Fitting a nanobody to aminodeoxychorismate/anthranilate synthase component II

The chemical problem at this site is that greasy, polar and charged groups share one surface. A binder has to cover exposed aromatic and aliphatic side chains while giving nearby amides, carboxylates and backbone groups partners to replace the water they lose. The target is aminodeoxychorismate/anthranilate synthase component II from Flavobacteriales, and the binder is a nanobody.

Target sequence: MQQILLIDNFDSFTYNVKHYLTSLGAQVQVVRNNVEILNLSDYDKIVLSPGPGLPADAGRMMSLIREIGGEIPVLGICLGMQAISVHLGGEIFNQENVKHGVQESVSCGDSELFRGLPNEIEVGLYHSWAVKEHSNYSVTARSASGAIMAIENTEQKLYGVQFHPESIMTPNGMEILENFLRLR

Starting nanobody: QVQLQESGGGLVQAGGSLRLSCAASGTFGIIIAMGWYRQAPGKEREFVATIFREDMTMYADSVKGRFTISRDNAKNTVYLQMNSLKPEDTAVYYCAVQARLSSSKRHSSSYWGQGTQVTVSS

Every structure and outcome here is computed, with nothing measured. Numbering runs sequentially along each chain, without an antibody scheme. A script picks the substitutions, all in the binder, and each step is compared with the baseline, the best design so far.

At the start, the binder's framework residues Tyr37 and Trp112 rest against target Ile168. CDR2 lies along the target helix carrying Tyr15, His19 and Tyr20, while CDR3 reaches target Pro171, Glu175 and Glu178.

Step 1 puts serine in place of both Thr50 and Met58 in CDR2. The bottom line is greatly improved predicted binding. Thr50 only grazes target Asn16, whereas Ser50 hydrogen bonds to it, and Ser58 keeps the methionine's contact with target Tyr15. The backbone of binder Thr57 also gains a hydrogen bond to target His19. Less bulk may let CDR2 settle against the helix, though neither serine is tested alone. Both enter the baseline.

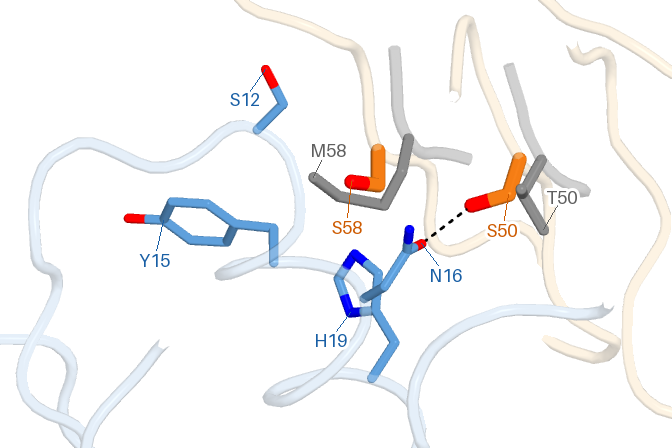
Serine in place of Thr50 and Met58, with old side chains gray, new ones orange, and target Ser12, Tyr15, Asn16 and His19 blue. Here and below, any dashes link polar atoms that lie close in one sampled model; the description keeps to bonds found in a majority of the models.

Step 2 puts isoleucine in place of both Met34 in CDR1 and Ser58. Under this pair, predicted affinity moves downward. Position 34 hardly reaches target Ile168 either way. Ile58 spreads over target Tyr15, Asn16 and His19, but binder Met56 loses target Thr22 and the Thr57 backbone bond disappears. A branched hydrocarbon may crowd its neighbors off the helix. The baseline stands.

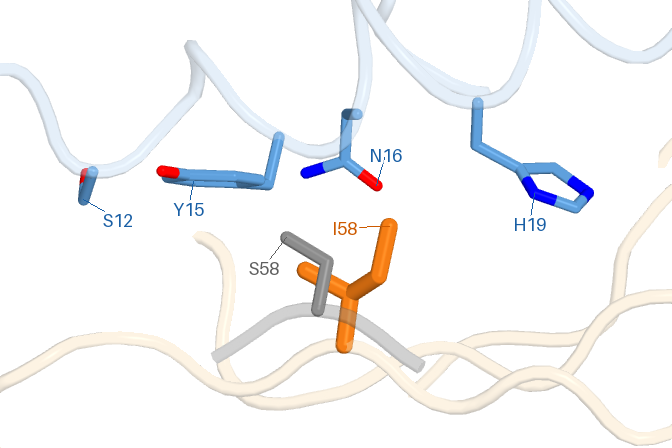
Isoleucine in place of Ser58, beside target Tyr15, Asn16 and His19.

Step 3 combines serine in place of Gly35, tyrosine in place of Phe52, isoleucine in place of Met56 and histidine in place of Arg106. Given these, the variant is expected to fall far short of the baseline. It has no reliable pose, so only the old contacts can be described. Phe52 lies on target His19 and Tyr20, Met56 on target His19 and Thr22, and Arg106 in CDR3 forms a salt bridge with target Glu178. Gly35 merely skims target Ile168. With all three CDRs altered, the cause is unclear, and nothing is kept.

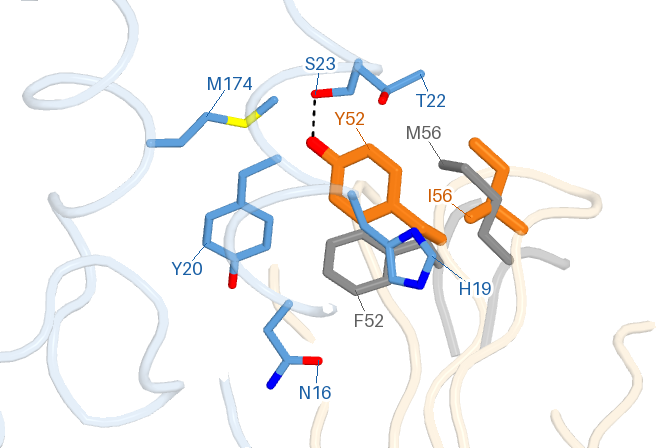
Tyrosine in place of Phe52 and isoleucine in place of Met56, near target His19, Tyr20 and Thr22.

Step 4 tries aspartate in place of Phe52, phenylalanine in place of Tyr59, and leucine in place of both Arg106 and Ser108. The model output is severely impaired binding, without a dependable pose. Tyr59 scarcely meets the target, but leucines cannot reproduce Arg106's salt bridge or Ser108's hydrogen bond to target Glu175, and aspartate trades a packing ring for a charge. Any of these could matter, and the set is dropped.

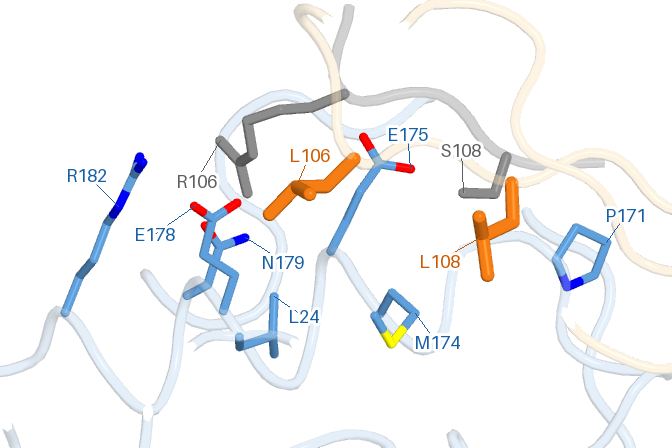
Leucine in place of Arg106 and Ser108, near target Glu175, Glu178 and Asn179.

Step 5 puts proline in place of Ser102 in CDR3. For this binder, the substitution is predicted to be about binding-neutral. Neither residue makes lasting contact with the target. Nearby, binder Arg100 loses a salt bridge to target Glu178 while Arg106 and Ser108 gain hydrogen bonds to target backbone, perhaps an even trade. The baseline keeps serine.

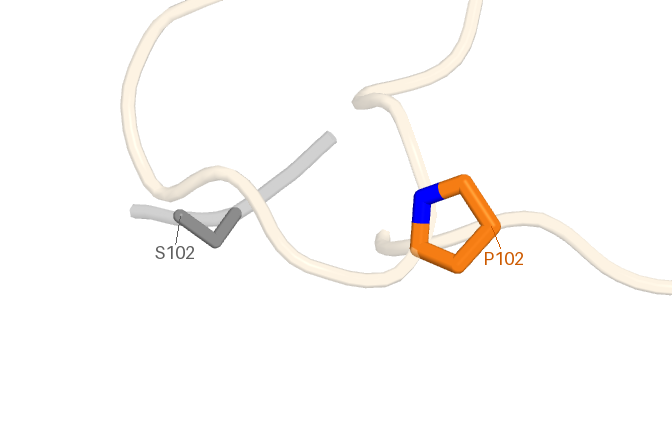
Proline in place of Ser102, with the old binder laid onto the new pose and no target residue near enough to draw.

Step 6 puts lysine in place of Phe52. What happens to modelled binding is that it goes down sharply. Lysine still lies against target His19 and Tyr20, and even adds hydrogen bonds to Tyr20 and the backbone of target Glu166. However, binder Tyr37 loses its hydrogen bonds to target Ser167 and Ile168. The new bonds probably cannot repay that loss and the cost of partly burying a charge, so Phe52 stays.

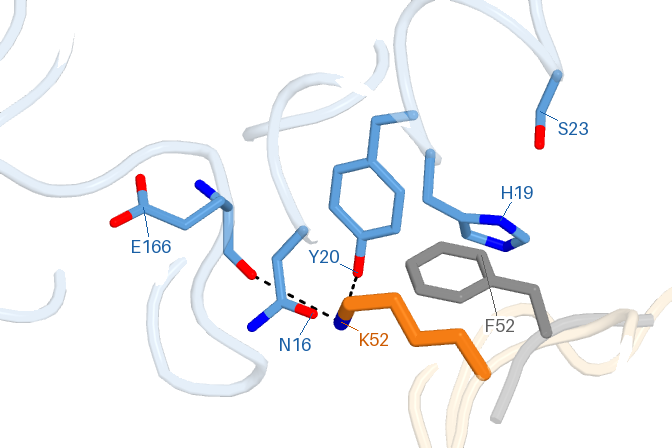
Lysine in place of Phe52, among target Asn16, His19, Tyr20 and Glu166.

Step 7 puts lysine in place of Ser108. The bottom line is much poorer predicted binding. A positive charge looks attractive where serine hydrogen bonds to target Glu175, yet no trustworthy pose emerges. There may be too little room for a long side chain, although no new contacts are available to confirm that. Lysine is discarded.

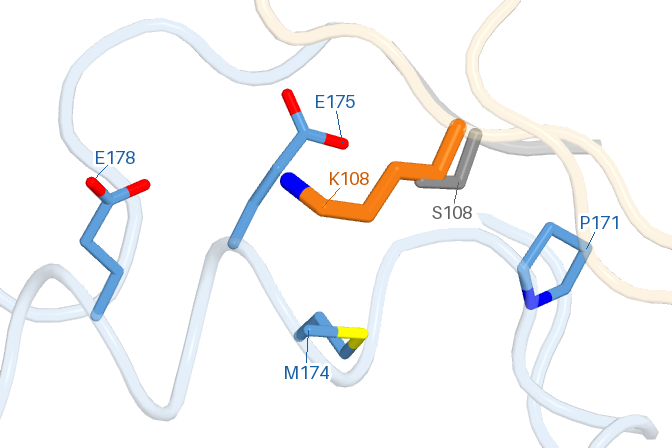
Lysine in place of Ser108, near target Pro171, Met174, Glu175 and Glu178.

Step 8 brings glutamine in place of Met56, leucine in place of Thr57, tyrosine in place of Gln98 and histidine in place of Ser108. Under these, computed affinity moves far downward. In CDR3, Tyr98 adds packing but lacks glutamine's hydrogen bond to target Tyr20, and His108 exchanges the bond to target Glu175 for contact with Met174. In CDR2, Gln56 bonds to target His19 but leaves Thr22, and Leu57 loses the backbone bond to His19. Extra packing seems a poor substitute for the original polar fit, and none of this is retained.

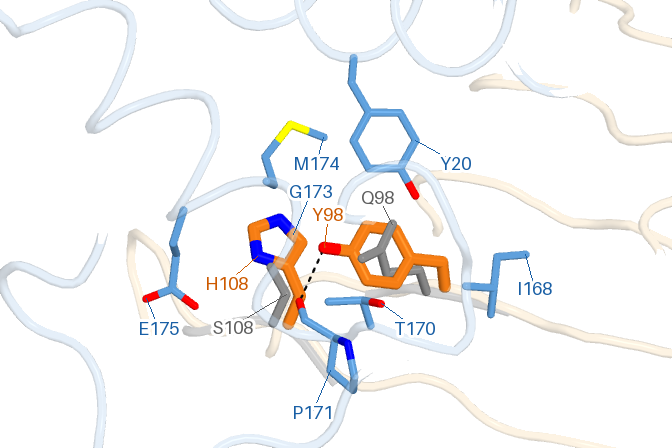
Tyrosine in place of Gln98 and histidine in place of Ser108, near target Tyr20, Pro171, Met174 and Glu175.

Step 9 has lysine in place of Met56 and methionine in place of Ser58. Given this pair, the variant is expected to trail the baseline by a wide margin. Lys56 holds target His19 but loses Thr22, and Met58 shifts from target Tyr15 to Ser12 and Asn16. Binder Ser50 loses its hydrogen bond to that asparagine, again suggesting that greasy bulk at 58 disturbs its neighbors. The baseline is unchanged.

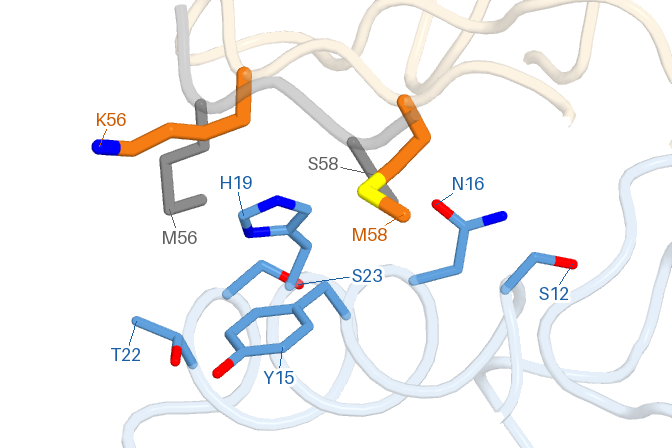
Lysine in place of Met56 and methionine in place of Ser58, along target Ser12, Asn16, His19 and Thr22.

Step 10 uses asparagine in place of Ser58 and lysine in place of Arg100. The model output is improved binding. Asn58 stays on target Tyr15 and adds hydrogen bonds to target Asn16 and the Ser12 backbone, as suits an amide that both donates and accepts. Lys100 gives up arginine's salt bridges to target Glu175 and Glu178. The new bonds plausibly outweigh that loss, but the gain belongs to the pair, which joins the baseline.

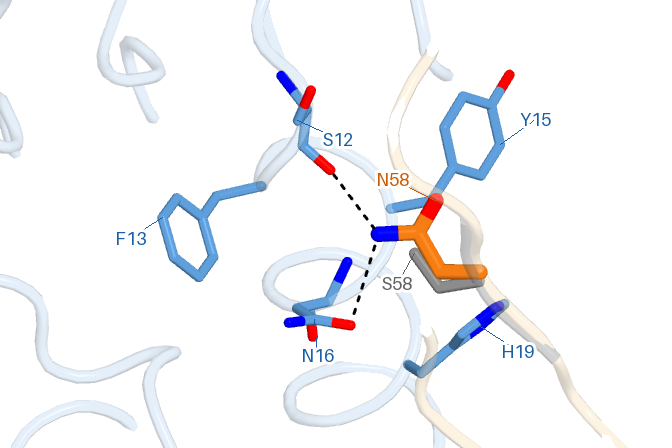
Asparagine in place of Ser58, beside target Ser12, Tyr15 and Asn16.

Step 11 puts alanine in place of Ser108. For this binder, the change is predicted to hinder binding. In this baseline the serine hydrogen bonds to the backbone of target Pro171, while alanine only brushes target Pro171, Asn172 and Glu175. Losing that bond is the likely cost, and serine remains.

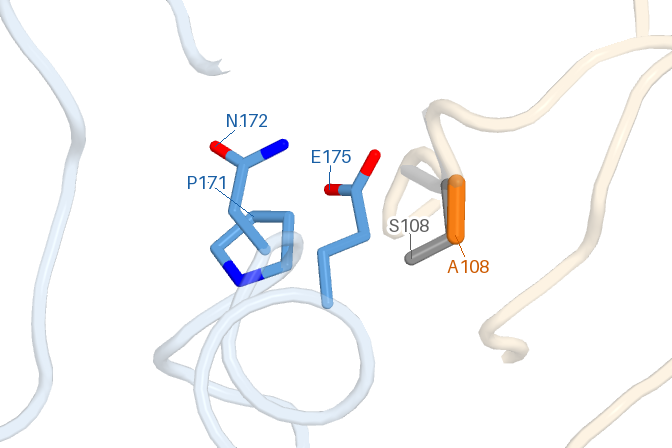
Alanine in place of Ser108, near target Pro171, Asn172 and Glu175.

Step 12 pairs tyrosine in place of Arg106 with glutamate in place of Ser108. Predicted binding goes down steeply, and no pose is credible. Arg106 had been pairing with target Glu178 and hydrogen bonding to target Asn179 and the backbones of Arg115 and Glu175. Removing its charge while adding an acid near target glutamates probably creates repulsion. Neither substitution is kept.

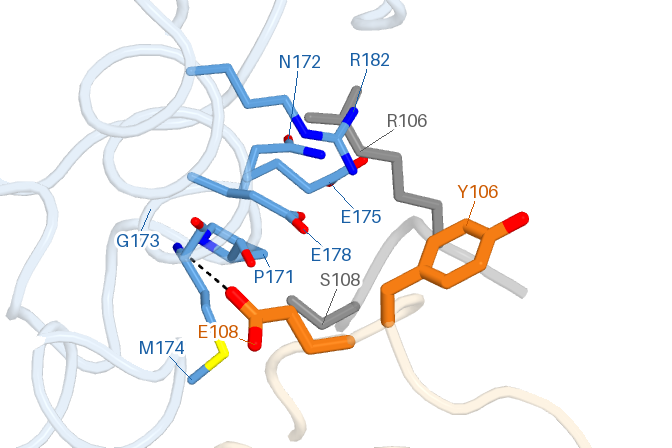
Tyrosine in place of Arg106 and glutamate in place of Ser108, near target Pro171, Glu175 and Glu178.

Step 13 puts threonine in place of Ser50, restoring the starting residue. The bottom line is improved predicted binding, and this becomes the baseline. Both residues hydrogen bond to target Asn16, so the contacts do not explain the gain. It does suggest that Ser50 was a passenger in step 1, although position 58 has changed since.

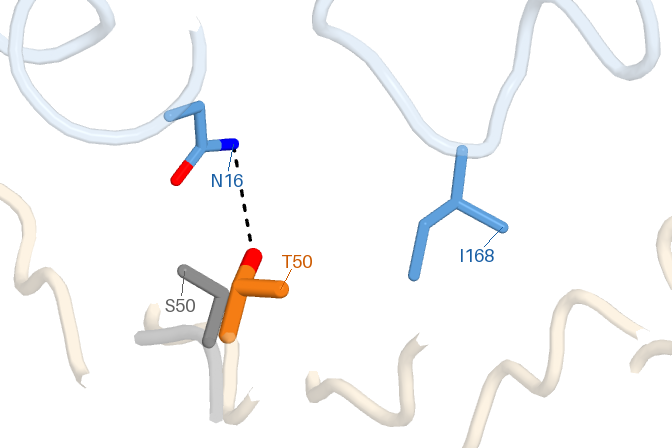
Threonine in place of Ser50, with target Asn16 and Ile168.

Step 14 tries histidine in place of Arg106 and glutamate in place of Ser108. Under these, expected affinity moves far downward, with no reliable pose. Ser108 now only skims the target, but Arg106 still bridges to target Glu178. Histidine is shorter and mostly neutral, so a charge mismatch with this acidic helix is again plausible. The baseline holds.

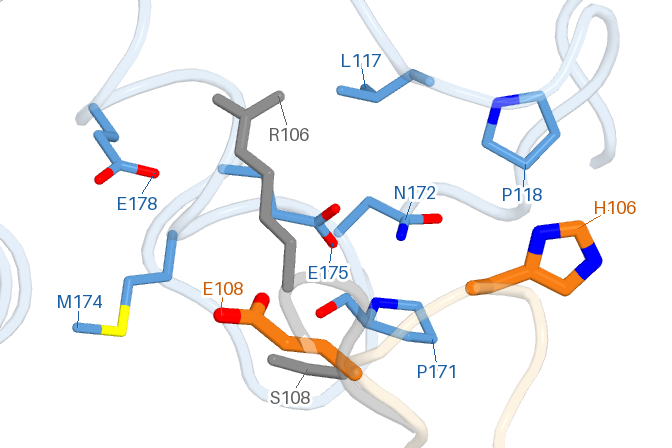
Histidine in place of Arg106 and glutamate in place of Ser108, laid onto the earlier design's pose near target Pro171, Glu175 and Glu178.

Step 15 puts valine in place of Phe52. Given this change, the variant is expected to fall far below the baseline. The ring spans target Asn16, His19 and Tyr20, whereas valine reaches only His19, and binder Tyr37 loses its bond to target Ser167. Hydrophobicity without the ring's reach is apparently insufficient, so phenylalanine stays.

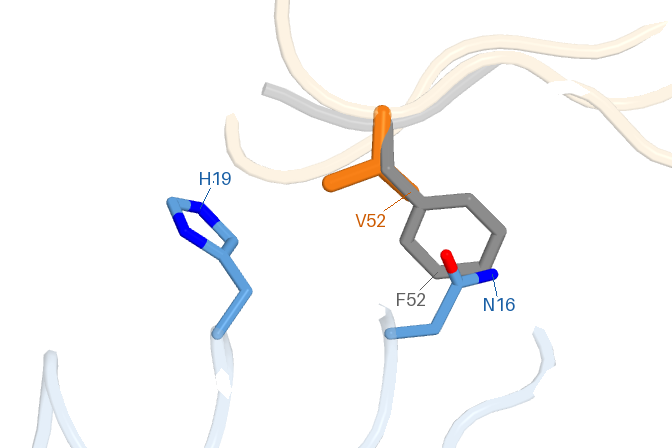
Valine in place of Phe52, with the old binder laid onto the new pose beside target Asn16 and His19.

Step 16 combines glycine in place of Asp55, serine in place of Asn58, proline in place of Ser102 and alanine in place of Ser108. The model output is improved binding, and all four are kept. Positions 55 and 102 have no stable target contact before or after, though binder Glu54 gains a hydrogen bond to target Ser23, perhaps because glycine loosens the turn. Ser58 retains target Tyr15 and Asn16 but releases Ser12. Ala108 bonds to target Glu175 through its backbone. Unlike in step 11, the serine it replaces has no hydrogen bond to the target to lose, which may be why alanine is tolerated here. No single substitution can claim the gain.

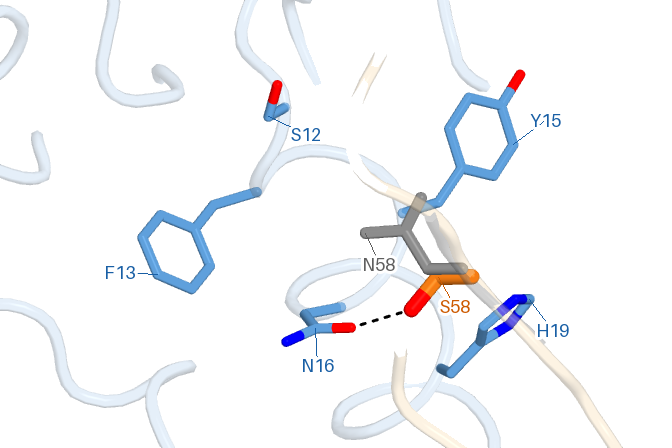
Serine in place of Asn58, beside target Ser12, Tyr15 and Asn16.

That design is the best overall, predicted to bind far better than the start, from which it differs by Gly55, Ser58, Pro102 and Ala108.

Final sequence: QVQLQESGGGLVQAGGSLRLSCAASGTFGIIIAMGWYRQAPGKEREFVATIFREGMTSYADSVKGRFTISRDNAKNTVYLQMNSLKPEDTAVYYCAVQAKLPSSKRHASSYWGQGTQVTVSS

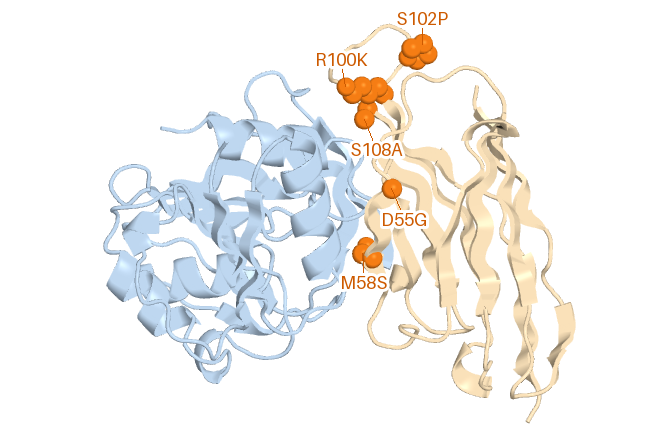
The whole final complex, with the target pale blue, the binder pale orange and side chains that differ from the start as orange spheres.

The predictions favor a binder that covers target Ile168 and Met169, here using Tyr37, Arg45, Ser110 and Trp112, none of which is varied. Against the target helix bearing Asn16, they favor phenylalanine at binder position 52 over lysine or valine, threonine at 50, and a compact polar residue, serine or asparagine, at 58. Binder Met56 and Gln98 also look worth keeping, though they are only changed in combinations.

Facing target Glu175 and Glu178, the favored designs keep arginine at binder position 106, also never tested alone, and something small at 108, with serine or alanine depending on context. The predictions argue against greasy bulk at 58, large or charged residues at 108, and new contacts bought at the expense of existing hydrogen bonds nearby.